# A minibinder against an actinomycete SCP2 domain

The target was an SCP2 domain-containing protein from Actinomycetes, possibly a single domain of it. Its site was a largely nonpolar patch of helix, strand and loop with a polar rim.

Target sequence: MNAPAAQPVTYPAAVDRLRSILTSSTLGEVGAVYAFHFTDGGEATLDGSSAAGLGYVDDDPAAHGLTPDFEVRLSREDFAKLVFGELHPMAGMATGRMKLTGSFKQAIKLDRLLKG

Starting 70-residue minibinder: SKEELVEYFYRMLRELVAADPDAKPLVDEILRKFNEKGPKDEEEIEDFMDKAFDKLKEFFEKKFAKKKKN

Predicted structure:
């Protein structure tokens, strides 16, 4: 069975995974805007502010008139690990791989979203 | 549910200490205060968790600011 062969934990694969889990129903349940600031360059937005939200975009929330509810600073490699569940927000913070800005409630919501 | 929030809080704190044992004294104090205050509903639990989260963020920000210098 070929399905168990792991897809590499890469940034493009992580974006594909996010887009597959971000549907109109999951976006409406998130109710938040997450900003990602990549230490190796670039920014991304996960817009779950409504069922008709933008989903995942490779841009700053401000470019779309959005104010982030929670912000994460990390490398693109660590972002991929976060999305695939190989890095958790608290462990990332404790090891200096992630800087989190915002409330614990929003950190829980992000973690639940990525978990599935 | 508040039970689910409390379980999530304990799990996240346990994972944090596993990742960095230097945080254990702070985590132990956070847990002691949580049990002493006994927050009764989701709002009180979330408020406590936010304050604890702020203390944890401050702890790690100071720790890694020192490492950036050398």
């Amino acid at each position: 069975m070929n399905a168990p062969a792991a897809q590499p934990v890469t940034y493009p694969a992580a974006v594909d995974r996010l887009r597959s889990i971000l549907t109109s129903s999951t976006l409406g349940e998130v109710g938040a805007v997450y900003a990602f600031h990549f230490t190796d360059g670039g920014e991304a937005t996960l817009d779950g502010s409504s069922a008709a939200g933008l989903g995942y975009v490779d841009d700053d929330p401000a470019a779309h008139g959005l104010t982030p509810d929670f912000e994460v600073r990390l490398s693109r490699e660590d972002f991929a690990k976060l999305v695939f569940g190989e890095l958790h927000p608290m462990a990332g913070m404790a090891t200096g791989r992630m800087k989190l800005t915002g409330s614990f409630k929003q950190a829980i919501k992000l973690d639940r979203l990525l978990k599935g | 549910s508040k039970e689910e929030l409390v379980e999530y809080f304990y799990r996240m704190l346990r994972e944090l200490v596993a990742a960095d044992p230097d945080a254990k004294p702070l985590v132990d104090e956070i847990l002691r205060k949580f049990n002493e205050k006994g927050p009764k509903d989701e709002e009180e639990i979330e408020d406590f968790m936010d304050k604890a989260f702020d203390k944890l963020k401050e702890f790690f920000e100071k720790k890694f600011a020192k490492k950036k210098k050398n």

All structures and binding effects described here were computed, and none was measured.

The binder presented helices 1 and 3 to the target's Met90, Met93 and Phe104. Each variant was made from the best design so far, called the current lead, and compared with it. Swapped residues always belonged to the binder.

## Around the target's Met90 and Met93

The first swap was Phe60 to Ile, in helix 3, where the ring had rested on the target's Met93 and Ala94. The predicted affinity roughly equalled that of the starting design, which remained the current lead. Isoleucine kept both contacts, suggesting that a branched aliphatic group could substitute for the ring.

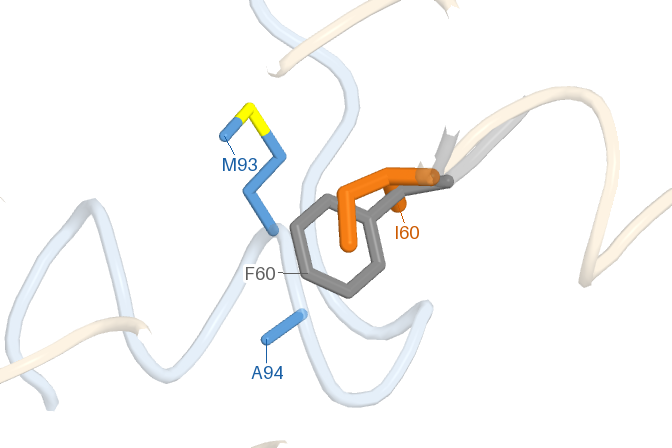
Phe60 to Ile, with the old side chain in gray, the new one in orange and the target's Met93 and Ala94 in blue. The close-ups each come from a single predicted structure, whose polar contacts are dashed; a bond that most other predictions lack is treated as absent in the text.

Leu16 to Ile altered a helix 1 residue lying against the target's Met90. The variant's computed affinity stayed about level with the current lead's, and the swap was not kept. Ile16 still met Met90, so this contact apparently tolerated a change in branching.

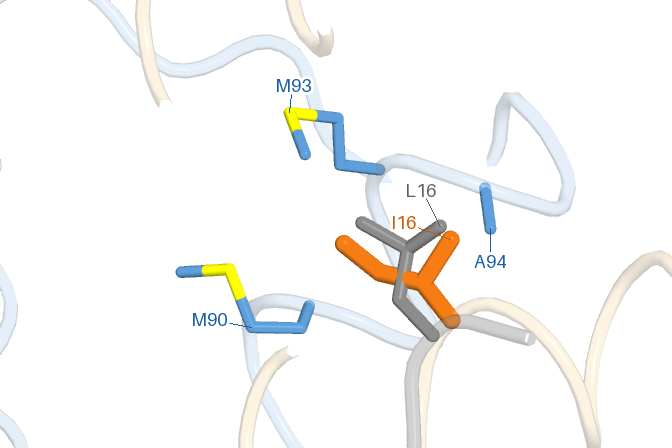
Leu16 to Ile, beside the target's Met90, Met93 and Ala94.

## The charged rim and the exposed backbone

One variant combined Glu4 to Trp, Tyr8 to Asn and Asp50 to Leu. Glu4 had formed a salt bridge with the target's Arg112, Tyr8 had touched target Ile108 and hydrogen-bonded to Asp111, and Asp50 had bonded to the backbone of target Phe104. Relative to the current lead, the swaps were predicted to disfavor complex formation and were dropped. No reliable binding geometry emerged. Leucine's side chain cannot accept a hydrogen bond as aspartate's does, a possible cost that was not isolated.

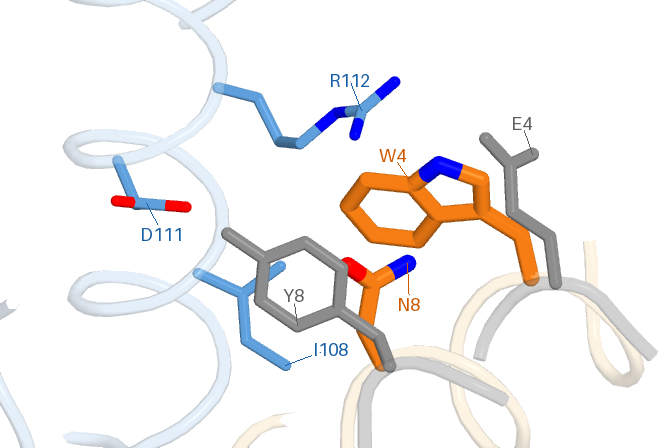
Tyr8 to Asn and Glu4 to Trp, with the target's Ile108, Asp111 and Arg112.

Tyr8 to Glu came with Lys57 to Ile and Phe64 to Gln. Tyr8 had engaged the target's Ile108 and Asp111, Lys57 its Met93 and Gly102 backbone, and Phe64 its Ala94, Thr95 and Gly96. The modelled effect on binding was about neutral, leaving the lead unchanged. Glu8 still touched Ile108 but lay near the like-charged Asp111, and Ile57 only grazed the target. A new hydrogen bond from Gln64 to the target's Met93 backbone may have offset these changes.

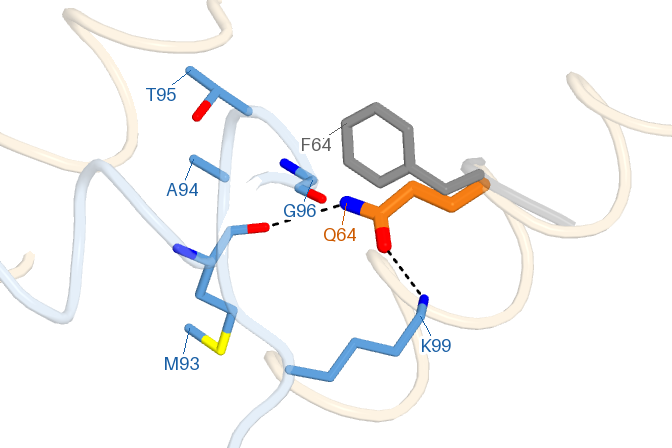
Phe64 to Gln, with the target's Met93, Ala94, Thr95 and Gly96.

Glu4 to Gln neutralized the salt-bridge partner of the target's Arg112. By computation, binding looked essentially unchanged, and the swap was set aside. Gln4 made no persistent target contact, implying that the bridge contributed little, as is common for ion pairs exposed to water.

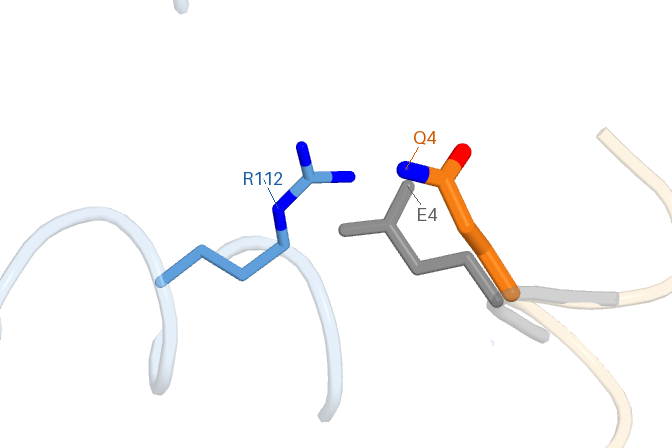
Glu4 to Gln, with the target's Arg112.

Leu56 to Lys, Lys57 to Arg and Glu61 to Gln were made together in helix 3. Leu56 and Glu61 had brushed the target's Met93 and Lys99, respectively, while Lys57 had lain on Met93 and hydrogen-bonded to the target's Gly102 backbone. The variant was expected to bind far less tightly than the current lead and was discarded. It could not be placed confidently on the target. A new charge near nonpolar Met93 may have been costly, but no single swap could be blamed.

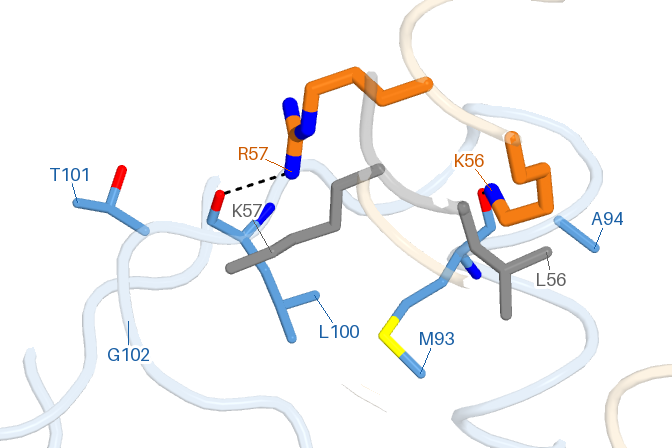
Lys57 to Arg and Leu56 to Lys, near the target's Met93, Leu100 and Gly102.

Tyr8 to Lys replaced the ring that met the target's Ile108 and Asp111. The predicted affinity approximately matched that of the current lead, which was retained. Lys8 scarcely reached Ile108, and the binder's Arg11 no longer sat near the target's Lys115. Either the tyrosine's contacts mattered little or reduced repulsion balanced their loss.

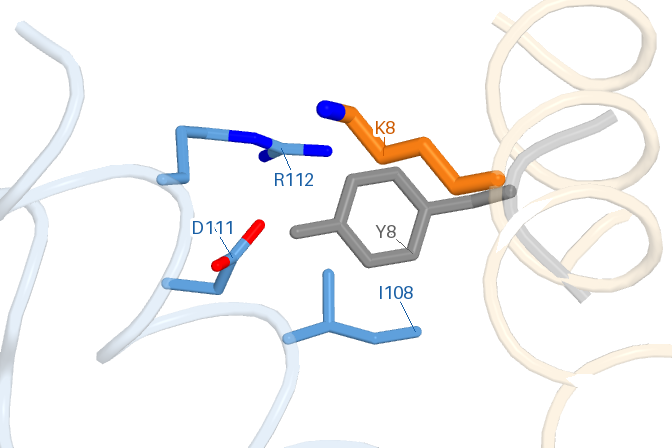
Tyr8 to Lys, with the target's Ile108, Asp111 and Arg112.

Leu5 to Val shortened a side chain in marginal contact with the target's Ile108. Computed affinity remained near that of the current lead, and the swap was not adopted. Val5 had no stable target contact, but there had probably been little to lose.

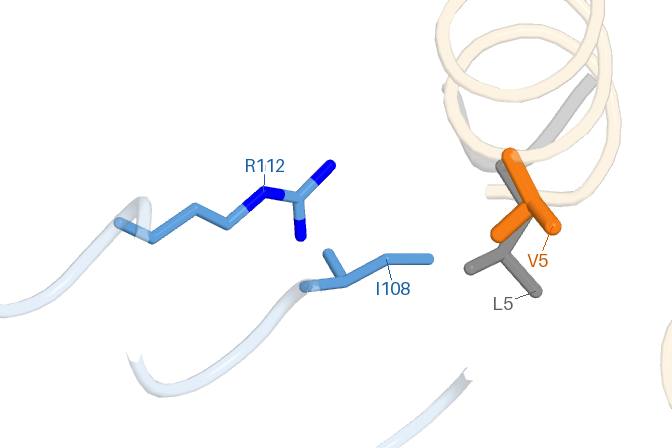
Leu5 to Val, with the target's Ile108 and Arg112.

## The nonpolar patch and its flanking loops

Leu16 to Trp, Asp50 to Ile and Leu56 to Tyr spanned both contacting helices. Leu16 had touched the target's Met90, Asp50 had hydrogen-bonded to its Phe104 backbone, and Leu56 had skimmed its Met93. In the model, the combination strongly disfavored complex formation relative to the current lead and was rejected. Without a dependable pose the cause stayed open, although crowding by the rings and loss of the Asp50 bond were both plausible.

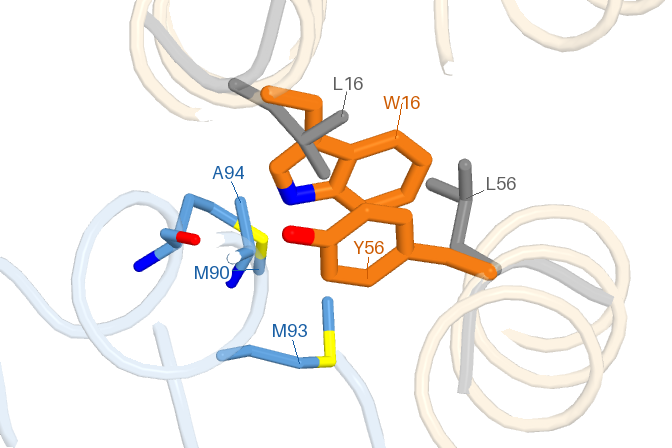
Leu16 to Trp and Leu56 to Tyr, laid onto the earlier design's pose beside the target's Met90, Met93 and Ala94.

Phe64 to His changed the ring covering the target's Ala94, Thr95 and Gly96. The predicted effect on binding was roughly neutral, so phenylalanine stayed. His64 rested on Thr95 and Gly96 and hydrogen-bonded to the backbone at Ala94 and Gly96. This edge seemed to accept polar bonding in exchange for some nonpolar contact.

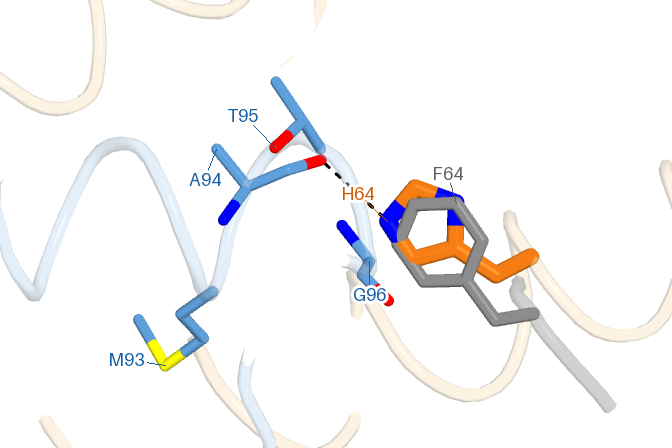
Phe64 to His, with the target's Ala94, Thr95 and Gly96.

Lys57 to Phe replaced the side chain that lay along the target's Met93 and bonded to its Gly102 backbone. Computationally this looked like a step down in binding, and lysine was kept. The new contacts could not be assigned reliably. Because the earlier Ile57 variant had lost the same bond without a net penalty, the ring's rigid bulk was a plausible cause, though that variant's other swaps clouded the comparison.

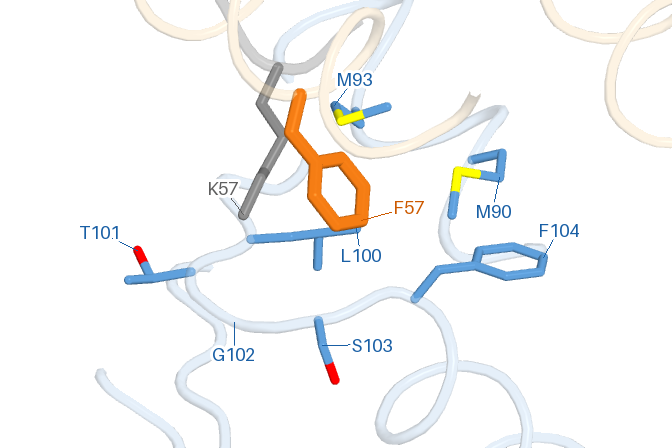
Lys57 to Phe, near the target's Met93, Leu100 and Gly102.

Ala19 to Tyr, Met49 to Trp and Phe60 to Tyr each added bulk. Ala19 had touched the target's Ala91, Met49 its Phe104, and Phe60 its Met93 and Ala94. The variant was predicted to bind less tightly than the current lead and was not pursued. Its position on the target was uncertain, perhaps because surfaces already in contact had little room to spare.

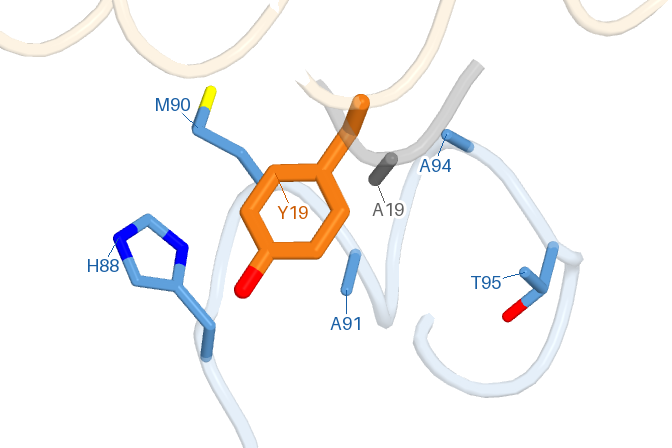
Ala19 to Tyr, near the target's Met90, Ala91 and Ala94.

Met49 to Trp recurred with Phe60 to Met and Phe64 to Met, at positions that had covered the target's Phe104 and its stretch from Met93 to Gly96. The modelled affinity trailed that of the current lead, which stood. Trp49 and Met60 kept their predecessors' partners, but Met64 retained only Gly96. The binder's Phe9 also lost target Phe104, while its Met12 gained target His88. Thinner packing may have explained the decline, though the swaps' effects were inseparable.

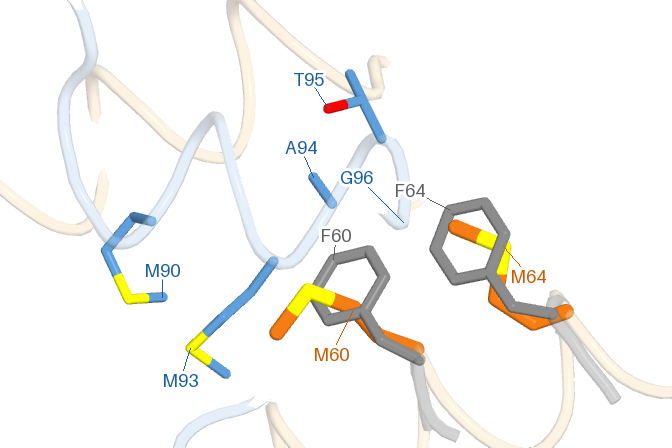
Phe64 to Met and Phe60 to Met, with the target's Met93, Ala94, Thr95 and Gly96.

Glu15 to Ile accompanied Phe53 to Arg and Phe64 to Trp. Glu15 had grazed the target's His88, Phe53 had nestled among its Met90, Met93, Leu100, Ser103 and Phe104, and Phe64 had covered its Ala94 to Gly96. Predicted affinity sank below the current lead's, and the variant was dropped. No trustworthy pose was found. Burying arginine's charge in the nonpolar center was a likely liability, although it was not tested alone.

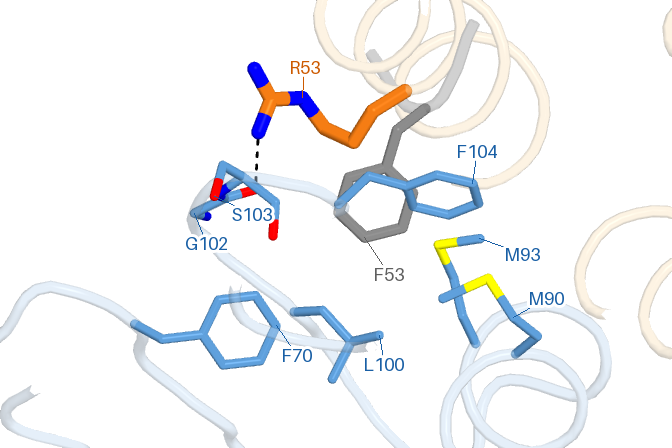
Phe53 to Arg, among the target's Met90, Met93, Leu100 and Phe104.

Phe53 to Tyr was joined by Phe60 to His and Glu61 to Ile. Phe53 had occupied that same center, Phe60 had rested on the target's Met93 and Ala94, and Glu61 had just reached its Lys99. Relative to the current lead, the set was computed to disfavor association and was not kept. Tyr53 lost target Leu100, His60 and the binder's Lys57 both lost Met93, and Ile61 made no lasting contact. The more polar rings probably suited this hydrophobic surface less well.

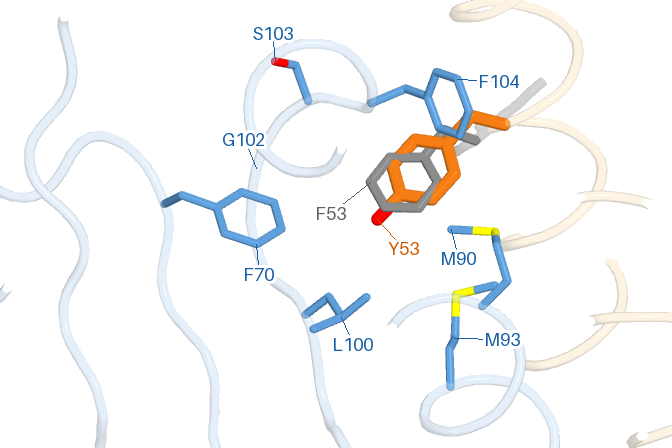
Phe53 to Tyr, among the target's Met90, Met93, Leu100 and Phe104.

## Helix 1 and the target surface from His88 to Ile108

Glu15 to Ile was then made alone, where glutamate had only brushed the target's His88. The predicted effect on binding was favorable, and this variant became the current lead. Ile15 settled against the target's His88 and Met90, and the binder's Met12 also reached His88. A nonpolar side chain apparently extended the packed surface, a benefit hidden when the swap had come with Arg53 and Trp64.

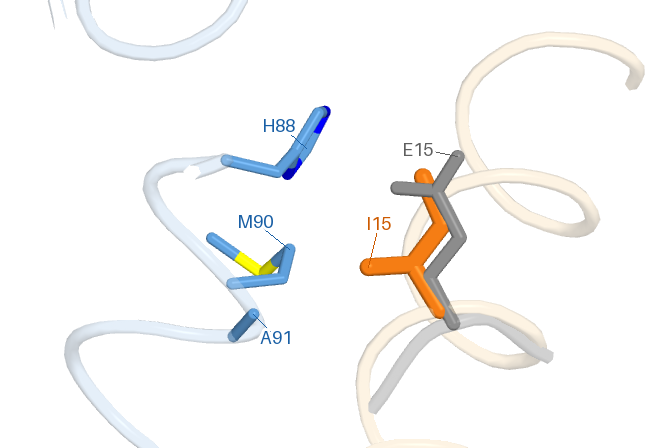
Glu15 to Ile, with the target's His88, Met90 and Ala91.

Tyr8 to Ala, Met12 to Asn and Glu61 to Arg were added to that design. In it, Tyr8 had touched the target's Ile108 and Arg112, hydrogen-bonding to the latter. Met12 had contacted target His88, Met90, Phe104, Ile108 and Asp111, and Glu61 had skimmed target Lys99. By computation this looked like a large gain in binding, and the variant became the current lead. Ala8 kept Ile108, Asn12 kept Met90 and Phe104, Arg61 had no steady partner, and the binder's Ile15 lost Met90. These reduced contacts did not explain the gain. Smaller side chains may have let helix 1 seat more comfortably, but no swap could be credited individually.

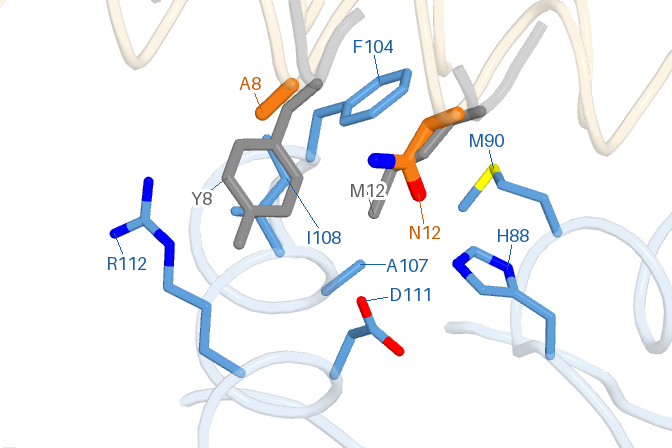
Met12 to Asn and Tyr8 to Ala, with the target's Met90, Phe104, Ile108 and Arg112.

## The interface as a whole

The best design carried Tyr8 to Ala, Met12 to Asn, Glu15 to Ile and Glu61 to Arg. It was predicted to bind far better than the starting design, and its interface was modelled with confidence.

Final sequence: SKEELVEAFYRNLRILVAADPDAKPLVDEILRKFNEKGPKDEEEIEDFMDKAFDKLKEFFRKKFAKKKKN

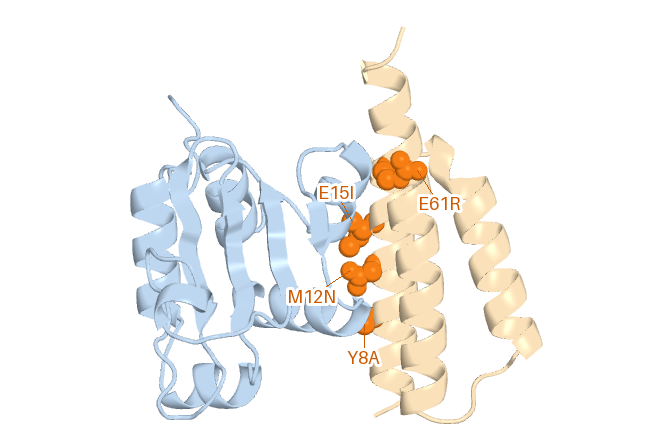
The final complex, with the target in pale blue, the binder in pale orange and side chains that differ from the start as orange spheres.

The predictions favored a hydrophobic center built on the binder's Phe53, set among the target's Met90, Met93, Leu100 and Phe104. Around it, binder Phe9 and Met49 met target Phe104, and Ala19 met target Ala91. Binder position 16 accepted leucine or isoleucine, position 60 phenylalanine or isoleucine, and position 64 phenylalanine or a histidine that bonded to the target's backbone. The best design also retained hydrogen bonds from Asp50 and Lys57 to the target backbone at Phe104 and Gly102, and an untested salt bridge from Glu46 to target Lys105.

On helix 1, the predictions favored nonpolar Ile15 beside the target's His88, and the smaller Ala8 and Asn12 as a set with Arg61 on helix 3. The rim's polar bonds from binder Glu4 and Tyr8 appeared dispensable. The computed outcomes argued against phenylalanine at binder position 57. On the weaker evidence of combined swaps, they also argued against charge or added polarity at 53, polar rings at 60, nonpolar replacements for Asp50, lysine or tyrosine at 56, and large aromatics at 16, 19 and 49.